Mutating a minibinder against ribonucleoside-diphosphate reductase

The target is ribonucleoside-diphosphate reductase from Micromonosporaceae: MAATEAVRRRVPRERVSQTRQFVIGGAEGTLTTGTQDDGQLGEIFLRIGKQGSTLSGLAEALSIVTSLALQYGTPLDLIAQHLQGTRFEPAGLTDDPEVPEVSSLLDYLGRRLAIDFPYRD

The starting minibinder is: GEREVLERLRRLMGSVPRGSPLSAVNAVVDEDMSPEELERRMRRLLRRHFRAKAREKGIPDDSEEWDRYFSDEPLTPEEEAALLAAQ

All structures and outcomes here are model predictions, and none has been checked by experiment.

1. The first variant changes L to I at position 45, in binder helix 3, where the leucine has no stable contact with the target. The mutation is predicted to be advantageous, and this variant becomes the current lead. Isoleucine makes no stable contact either, so the interface does not explain the gain. Its differently branched shape may act through the binder's own packing.

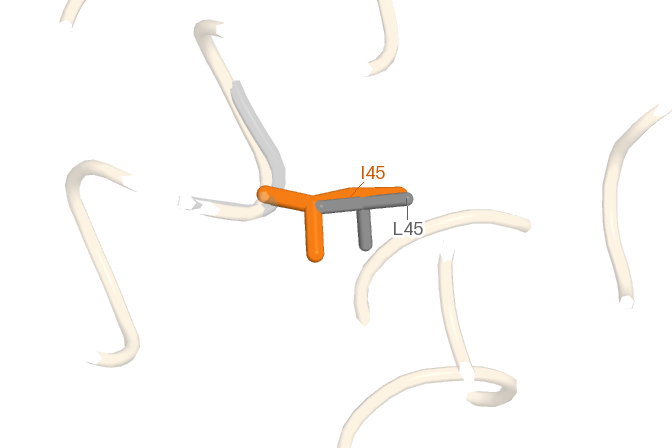
L to I at position 45, with the old side chain gray and the new one orange; target residues, blue in the close-ups, are too distant to be drawn here. Throughout, dashed lines are the polar contacts of just the one model drawn; the discussion ignores those that don't recur across predictions.

2. In helix 1, L to M at position 9 replaces a leucine that only grazes target L58 and L62. The change is predicted to be tolerated, with no real gain, so the current lead keeps leucine. Methionine rests against target A61, L62 and V65. Its flexible chain seems to fit this hydrophobic patch, but fuller contact does not automatically make a better design.

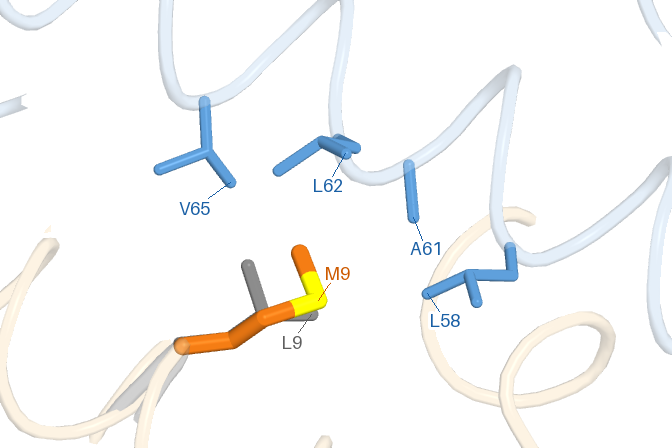
L to M at position 9, with target L58, A61, L62 and V65.

3. This variant combines E to Q at position 2 with M to F at position 42. Binder E2 lies against target F88, while M42, in helix 3, sits on target A61, I64 and V65. The pair is predicted to be severely damaging and is dropped. The binder can no longer be placed reliably on the target. A rigid aromatic ring may be too bulky for the methionine's site, but its effect cannot be separated from that of Q2.

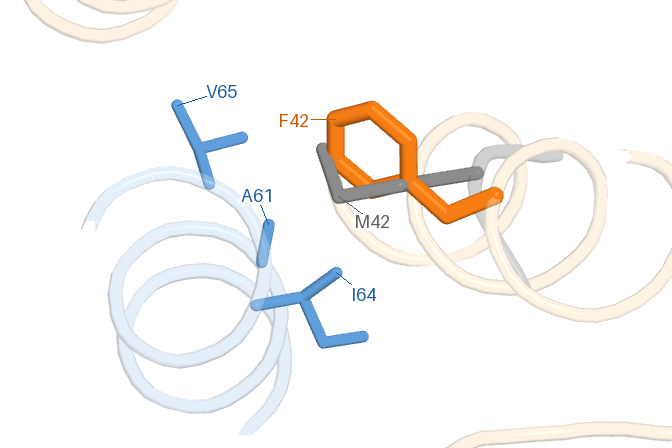
M to F at position 42, with target A61, I64 and V65.

4. Helix 3 receives both E to K at position 36 and M to L at position 42. The glutamate touches target T54, and the methionine covers target A61, I64 and V65. Together the mutations are predicted to be neutral, and the current lead stands. Binder K36 contacts target G52 and hydrogen-bonds to its backbone, while L42 keeps the methionine's partners. This suggests that the patch accepts another aliphatic side chain of similar size.

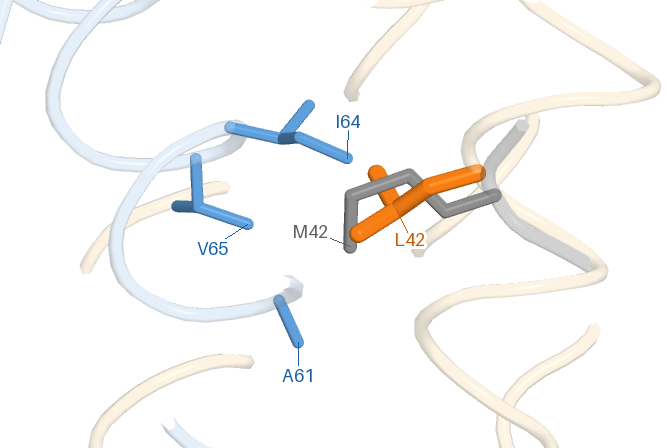
M to L at position 42, with target A61, I64 and V65.

5. In helix 4, E to I at position 65 replaces a glutamate that forms salt bridges with target R8 and R10. The prediction is that this is highly damaging, and no dependable bound structure emerges. Isoleucine cannot pair with either arginine, so the loss of charge complementarity is the likely cause. The current lead keeps E65.

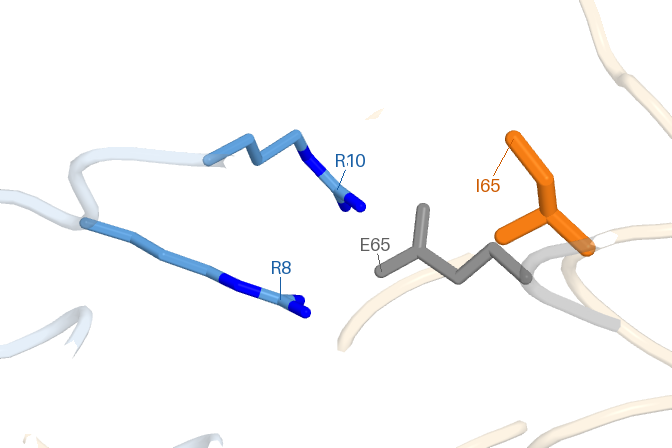
E to I at position 65, with target R8 and R10.

6. Next come S to L at position 15, in helix 1, and R to H at position 43, in helix 3. The serine lightly brushes target T74, L78 and H82, while the arginine forms a salt bridge with target E60 and leans on I64. Predicted to be strongly damaging, the combination is set aside. Binder L15 settles against the serine's neighbors and makes a backbone hydrogen bond to target T74, but H43 loses the salt bridge and hardly reaches target I64. Contacts also shift near the binder's N terminus, where G1 loses its backbone hydrogen bond with target R87. Either the missing charge pair or a displaced helix 1 could be responsible.

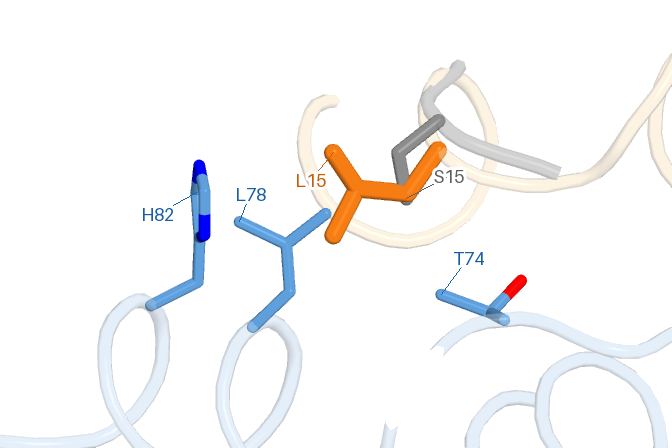
S to L at position 15, with target T74, L78 and H82.

7. Here R to L at position 11 accompanies R to Q at position 43. Binder R11, in helix 1, makes only glancing contact with target H82, whereas R43 pairs with target E60 and touches I64. This variant is predicted to be very damaging and is not kept. It has no trustworthy placement on the target. Neutral glutamine cannot form the salt bridge, which is a plausible cause, although this variant alone cannot tell the two mutations apart.

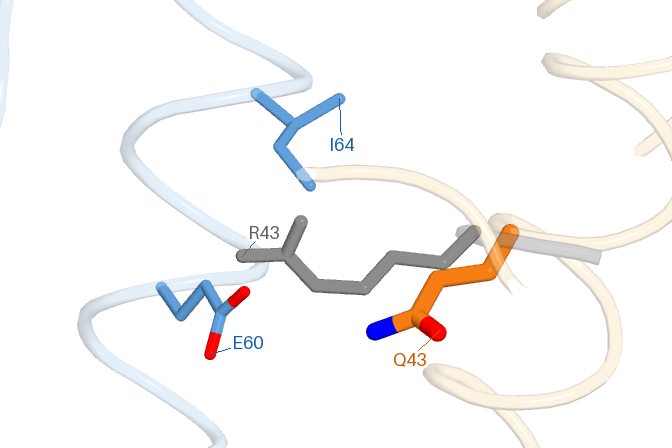
R to Q at position 43, with target E60 and I64.

8. The mutation E to M at position 39 alters a helix 3 glutamate that lies against target E60 and A61, bringing two negative charges close together. It is predicted to be advantageous and joins I45 in the current lead. Methionine spreads over target G57, E60, A61 and I64. Elsewhere, binder L9 gains contact with target V65, while binder R43 leaves target I64 and binder Y69 loses its hydrogen bond to target E43. The benefit probably comes from replacing a repelled charge with a nonpolar chain that can lie along the target helix.

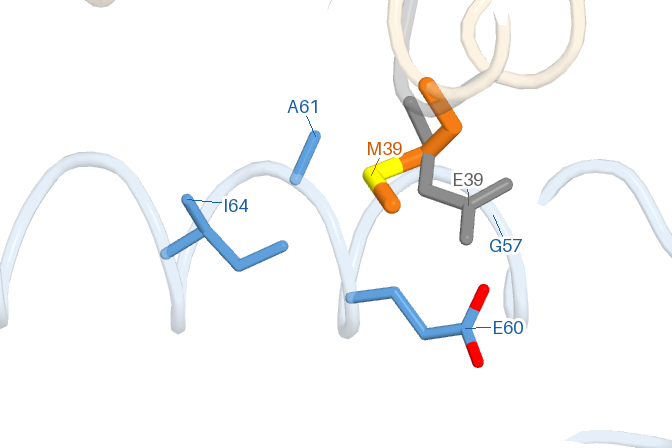
E to M at position 39, with target G57, E60, A61 and I64.

9. In helix 4, Y to K at position 69 removes a ring that rests on target I64 and L68. The predicted effect is damaging, so tyrosine stays. Lysine finds no lasting partner on the target. Its charged tip presumably favors water over these hydrophobic side chains, and its slender chain cannot replace the ring's broad face.

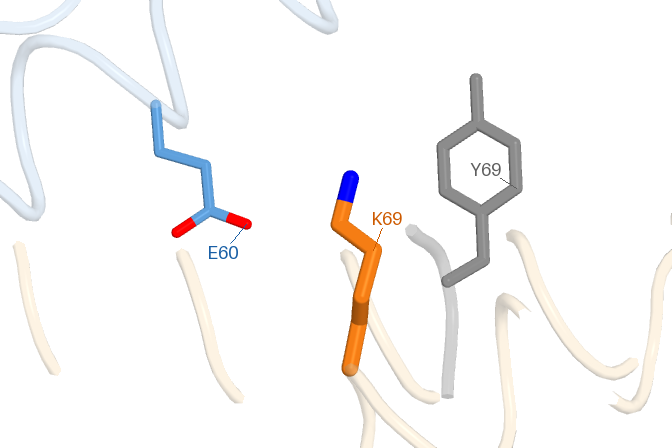
Y to K at position 69, with target E60 and the old binder superimposed on the new pose.

10. Now R to L at position 11 appears alone, replacing the arginine that skims target H82. It is predicted to be tolerated without improving on the current lead, and is not carried forward. Leucine sits more fully against H82, while binder E2 gains contact with target T54 and binder S15 hydrogen-bonds to target T74. This points to the loss of binder R43 as the main problem in variant 7, with the caveat that position 39 has changed in between.

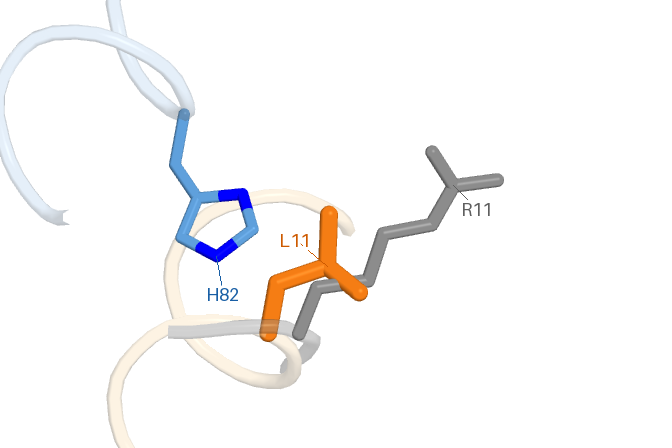
R to L at position 11, with target H82.

11. This variant pairs E to T at position 36 with Y to L at position 69. Binder E36 hydrogen-bonds to both the backbone and side chain of target T54, and Y69 lies on target I64 and L68. The result is predicted to be damaging, and neither mutation is retained. Threonine makes no persistent target contact, and leucine only just reaches I64. Both replacements may be too short for their sites, but the share due to each is unknown.

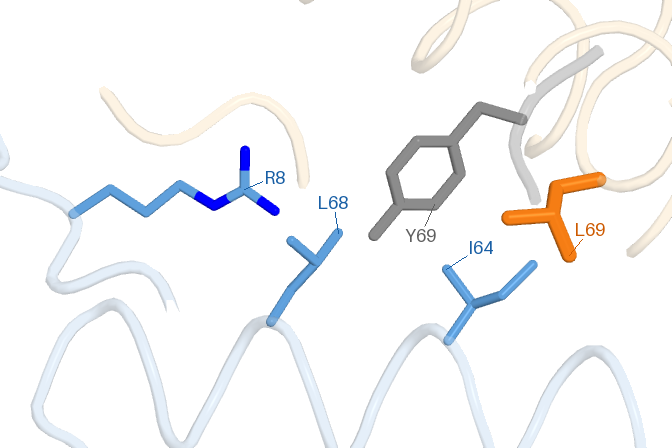
Y to L at position 69, with target R8, I64 and L68.

12. At the binder's N terminus, G to N at position 1 changes a residue whose backbone hydrogen-bonds to the backbone of target R87. The mutation is predicted to make essentially no difference, and the current lead keeps glycine. Asparagine preserves the same bond. Because only main-chain atoms are involved, the side chain probably matters little to it.

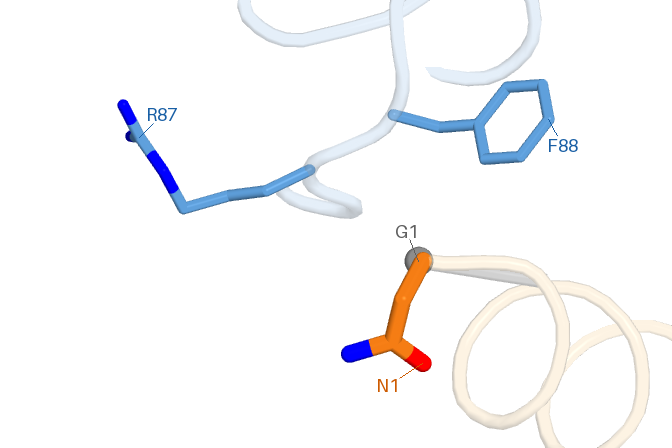
G to N at position 1, with target R87 and F88.

13. In helix 3, L to R at position 38 replaces a leucine in contact with target A61. This is predicted to be severely damaging, so leucine remains. There is no reliable model of the complex from which to read new contacts. A reasonable inference is that a long, charged side chain fits poorly against this small nonpolar residue, where it would have to shed water without compensation.

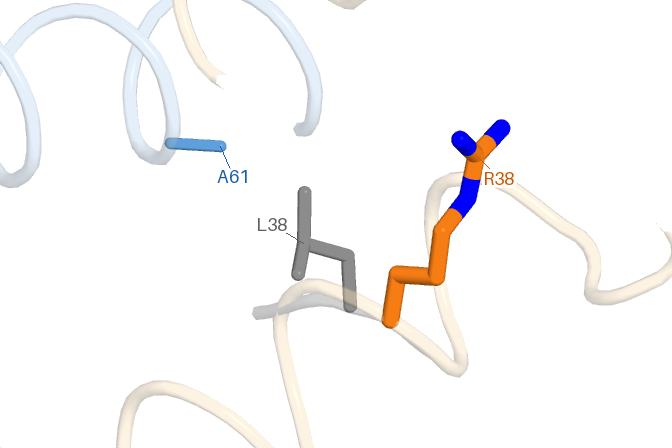
L to R at position 38, with target A61 and the variant superimposed on the earlier design's pose.

14. The mutations are L to F at position 12 and R to Q at position 68. Binder L12, in helix 1, nestles among target V65, A69, I79 and H82. Binder R68, in helix 4, hydrogen-bonds to target S67 and the backbones of I44 and S63, and lies against target F45 and I64. The pair is predicted to be damaging and is discarded. Phenylalanine additionally reaches target T66 and L83, but glutamine loses hold of the target. Nearby, binder S15 and L22 gain contacts while L9 and V16 lose some. The cost could reflect the lost arginine network, crowding by the larger ring, or both.

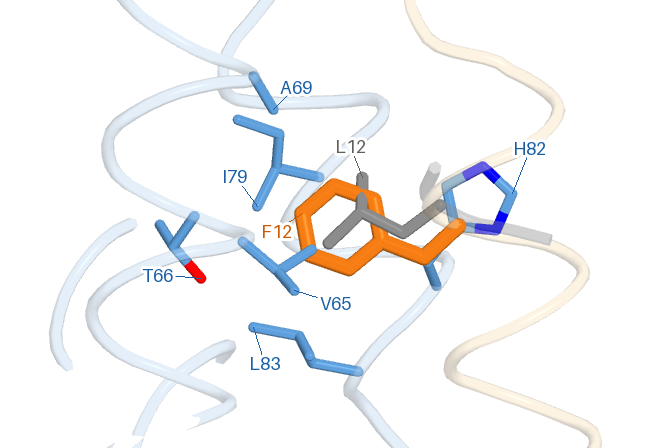
L to F at position 12, with target V65, T66, A69, I79, H82 and L83.

15. Here M to L at position 39 comes with S to P at position 63. The methionine touches target G57, E60, A61 and I64, while the serine, in helix 4, has no regular target partner. The combination is predicted to be advantageous, and both mutations enter the current lead. Leucine contacts only target E60 and proline makes no stable target contact, so these contacts do not account for the gain. Proline might steady the start of helix 4, or leucine might suit helix 3, but neither can be credited alone.

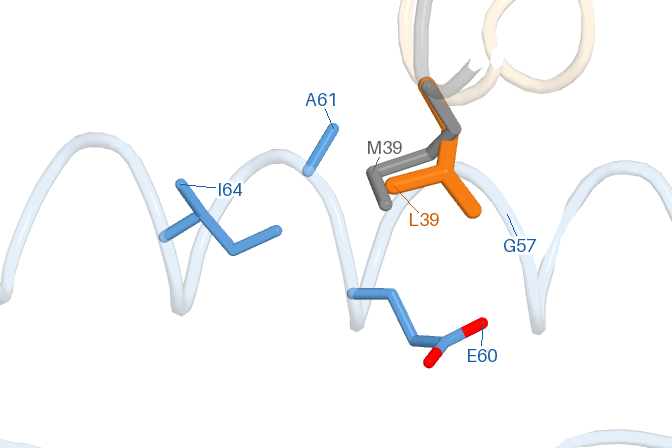
M to L at position 39, with target G57, E60, A61 and I64.

16. The mutation L to R at position 39 replaces the leucine that rests against target E60. It is predicted to be strongly damaging, and the current lead keeps L39. Arginine does form a salt bridge with E60, but binder E36 loses its hold on target T54. Helix 4 contacts also change: binder E65 gains a salt bridge with target R10, and binder R68 trades its hydrogen bond to the target I44 backbone for a salt bridge with target E43, close to the like charge of target R15. An attractive local charge pair seems to come at the expense of the wider fit.

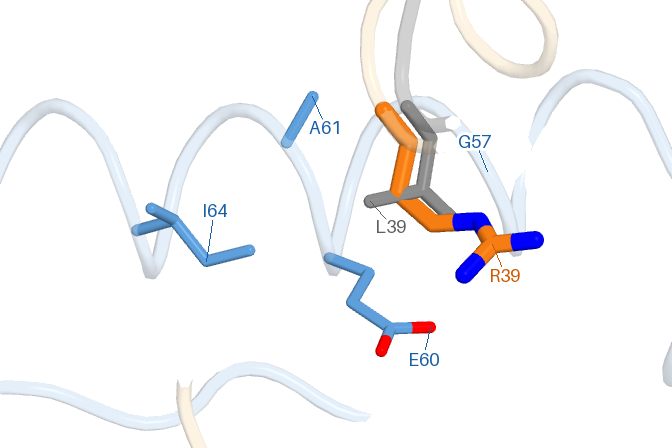
L to R at position 39, with target G57, E60, A61 and I64.

17. In the loop before helix 2, S to P at position 20 replaces a serine lying against target Y72. The change is predicted to be highly damaging and is not adopted. No convincing bound arrangement is found. Proline restricts the backbone and lacks an amide hydrogen, so placing it directly before binder P21 may distort the turn that meets Y72.

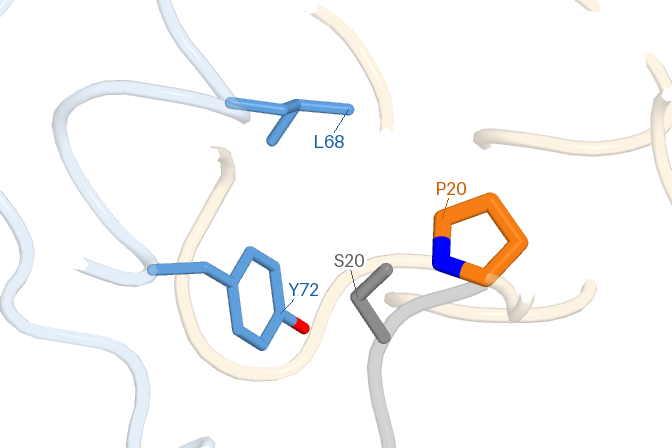
S to P at position 20, with target L68 and Y72 and the variant superimposed on the earlier design's pose.

The best design overall is variant 15, which is predicted to be far better than the start. Its net mutations are E to L at position 39, L to I at position 45 and S to P at position 63.

Its sequence is: GEREVLERLRRLMGSVPRGSPLSAVNAVVDEDMSPEELLRRMRRILRRHFRAKAREKGIPDDPEEWDRYFSDEPLTPEEEAALLAAQ

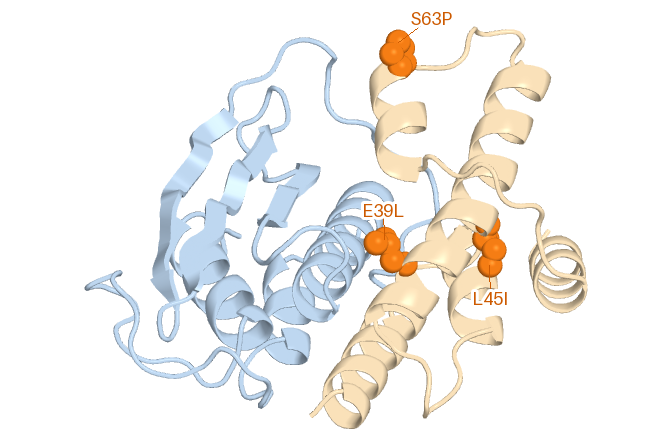
The whole final complex, with the target pale blue, the binder pale orange and the side chains that differ from the start as orange spheres.

Against this target, the predictions favor a nonpolar center surrounded by specific polar contacts. Binder V5, L9, L12 and M13 in helix 1 cover target L58, L62, V65, I79 and F88, while binder L22, M42, L46 and F50 extend the coverage across target A61, I64 and L68. Medium-sized aliphatic side chains appear to suit this surface, with either leucine or methionine accepted at positions 9 and 42. Leucine is favored over arginine at position 38, and tyrosine fares best of the residues tried at 69. Position 39 does best with an uncharged, hydrophobic side chain, even though it faces target E60.

Around that center, the predictions favor keeping binder R43 opposite target E60, binder E65 beside target R8 and R10, and the hydrogen bonds of binder R68, although neither arginine is mutated alone. In the final model, binder D62 and E64 add salt bridges to target R10 and R15, and binder G1, E4 and R8 hydrogen-bond to the target backbone at H82, Q84 and R87. Binder I45 and P63 belong to the favored design despite having no stable target contact.

The changes to avoid, on these predictions, are arginine at position 38, either charge at 39, lysine at 69, loss of the acid at 65 and proline at 20. Phenylalanine at 12 or 42 is also suspect, though each appears only alongside another mutation. Extra contacts or a new salt bridge do not by themselves signal a predicted improvement, so each needs to be weighed against what happens across the rest of the interface.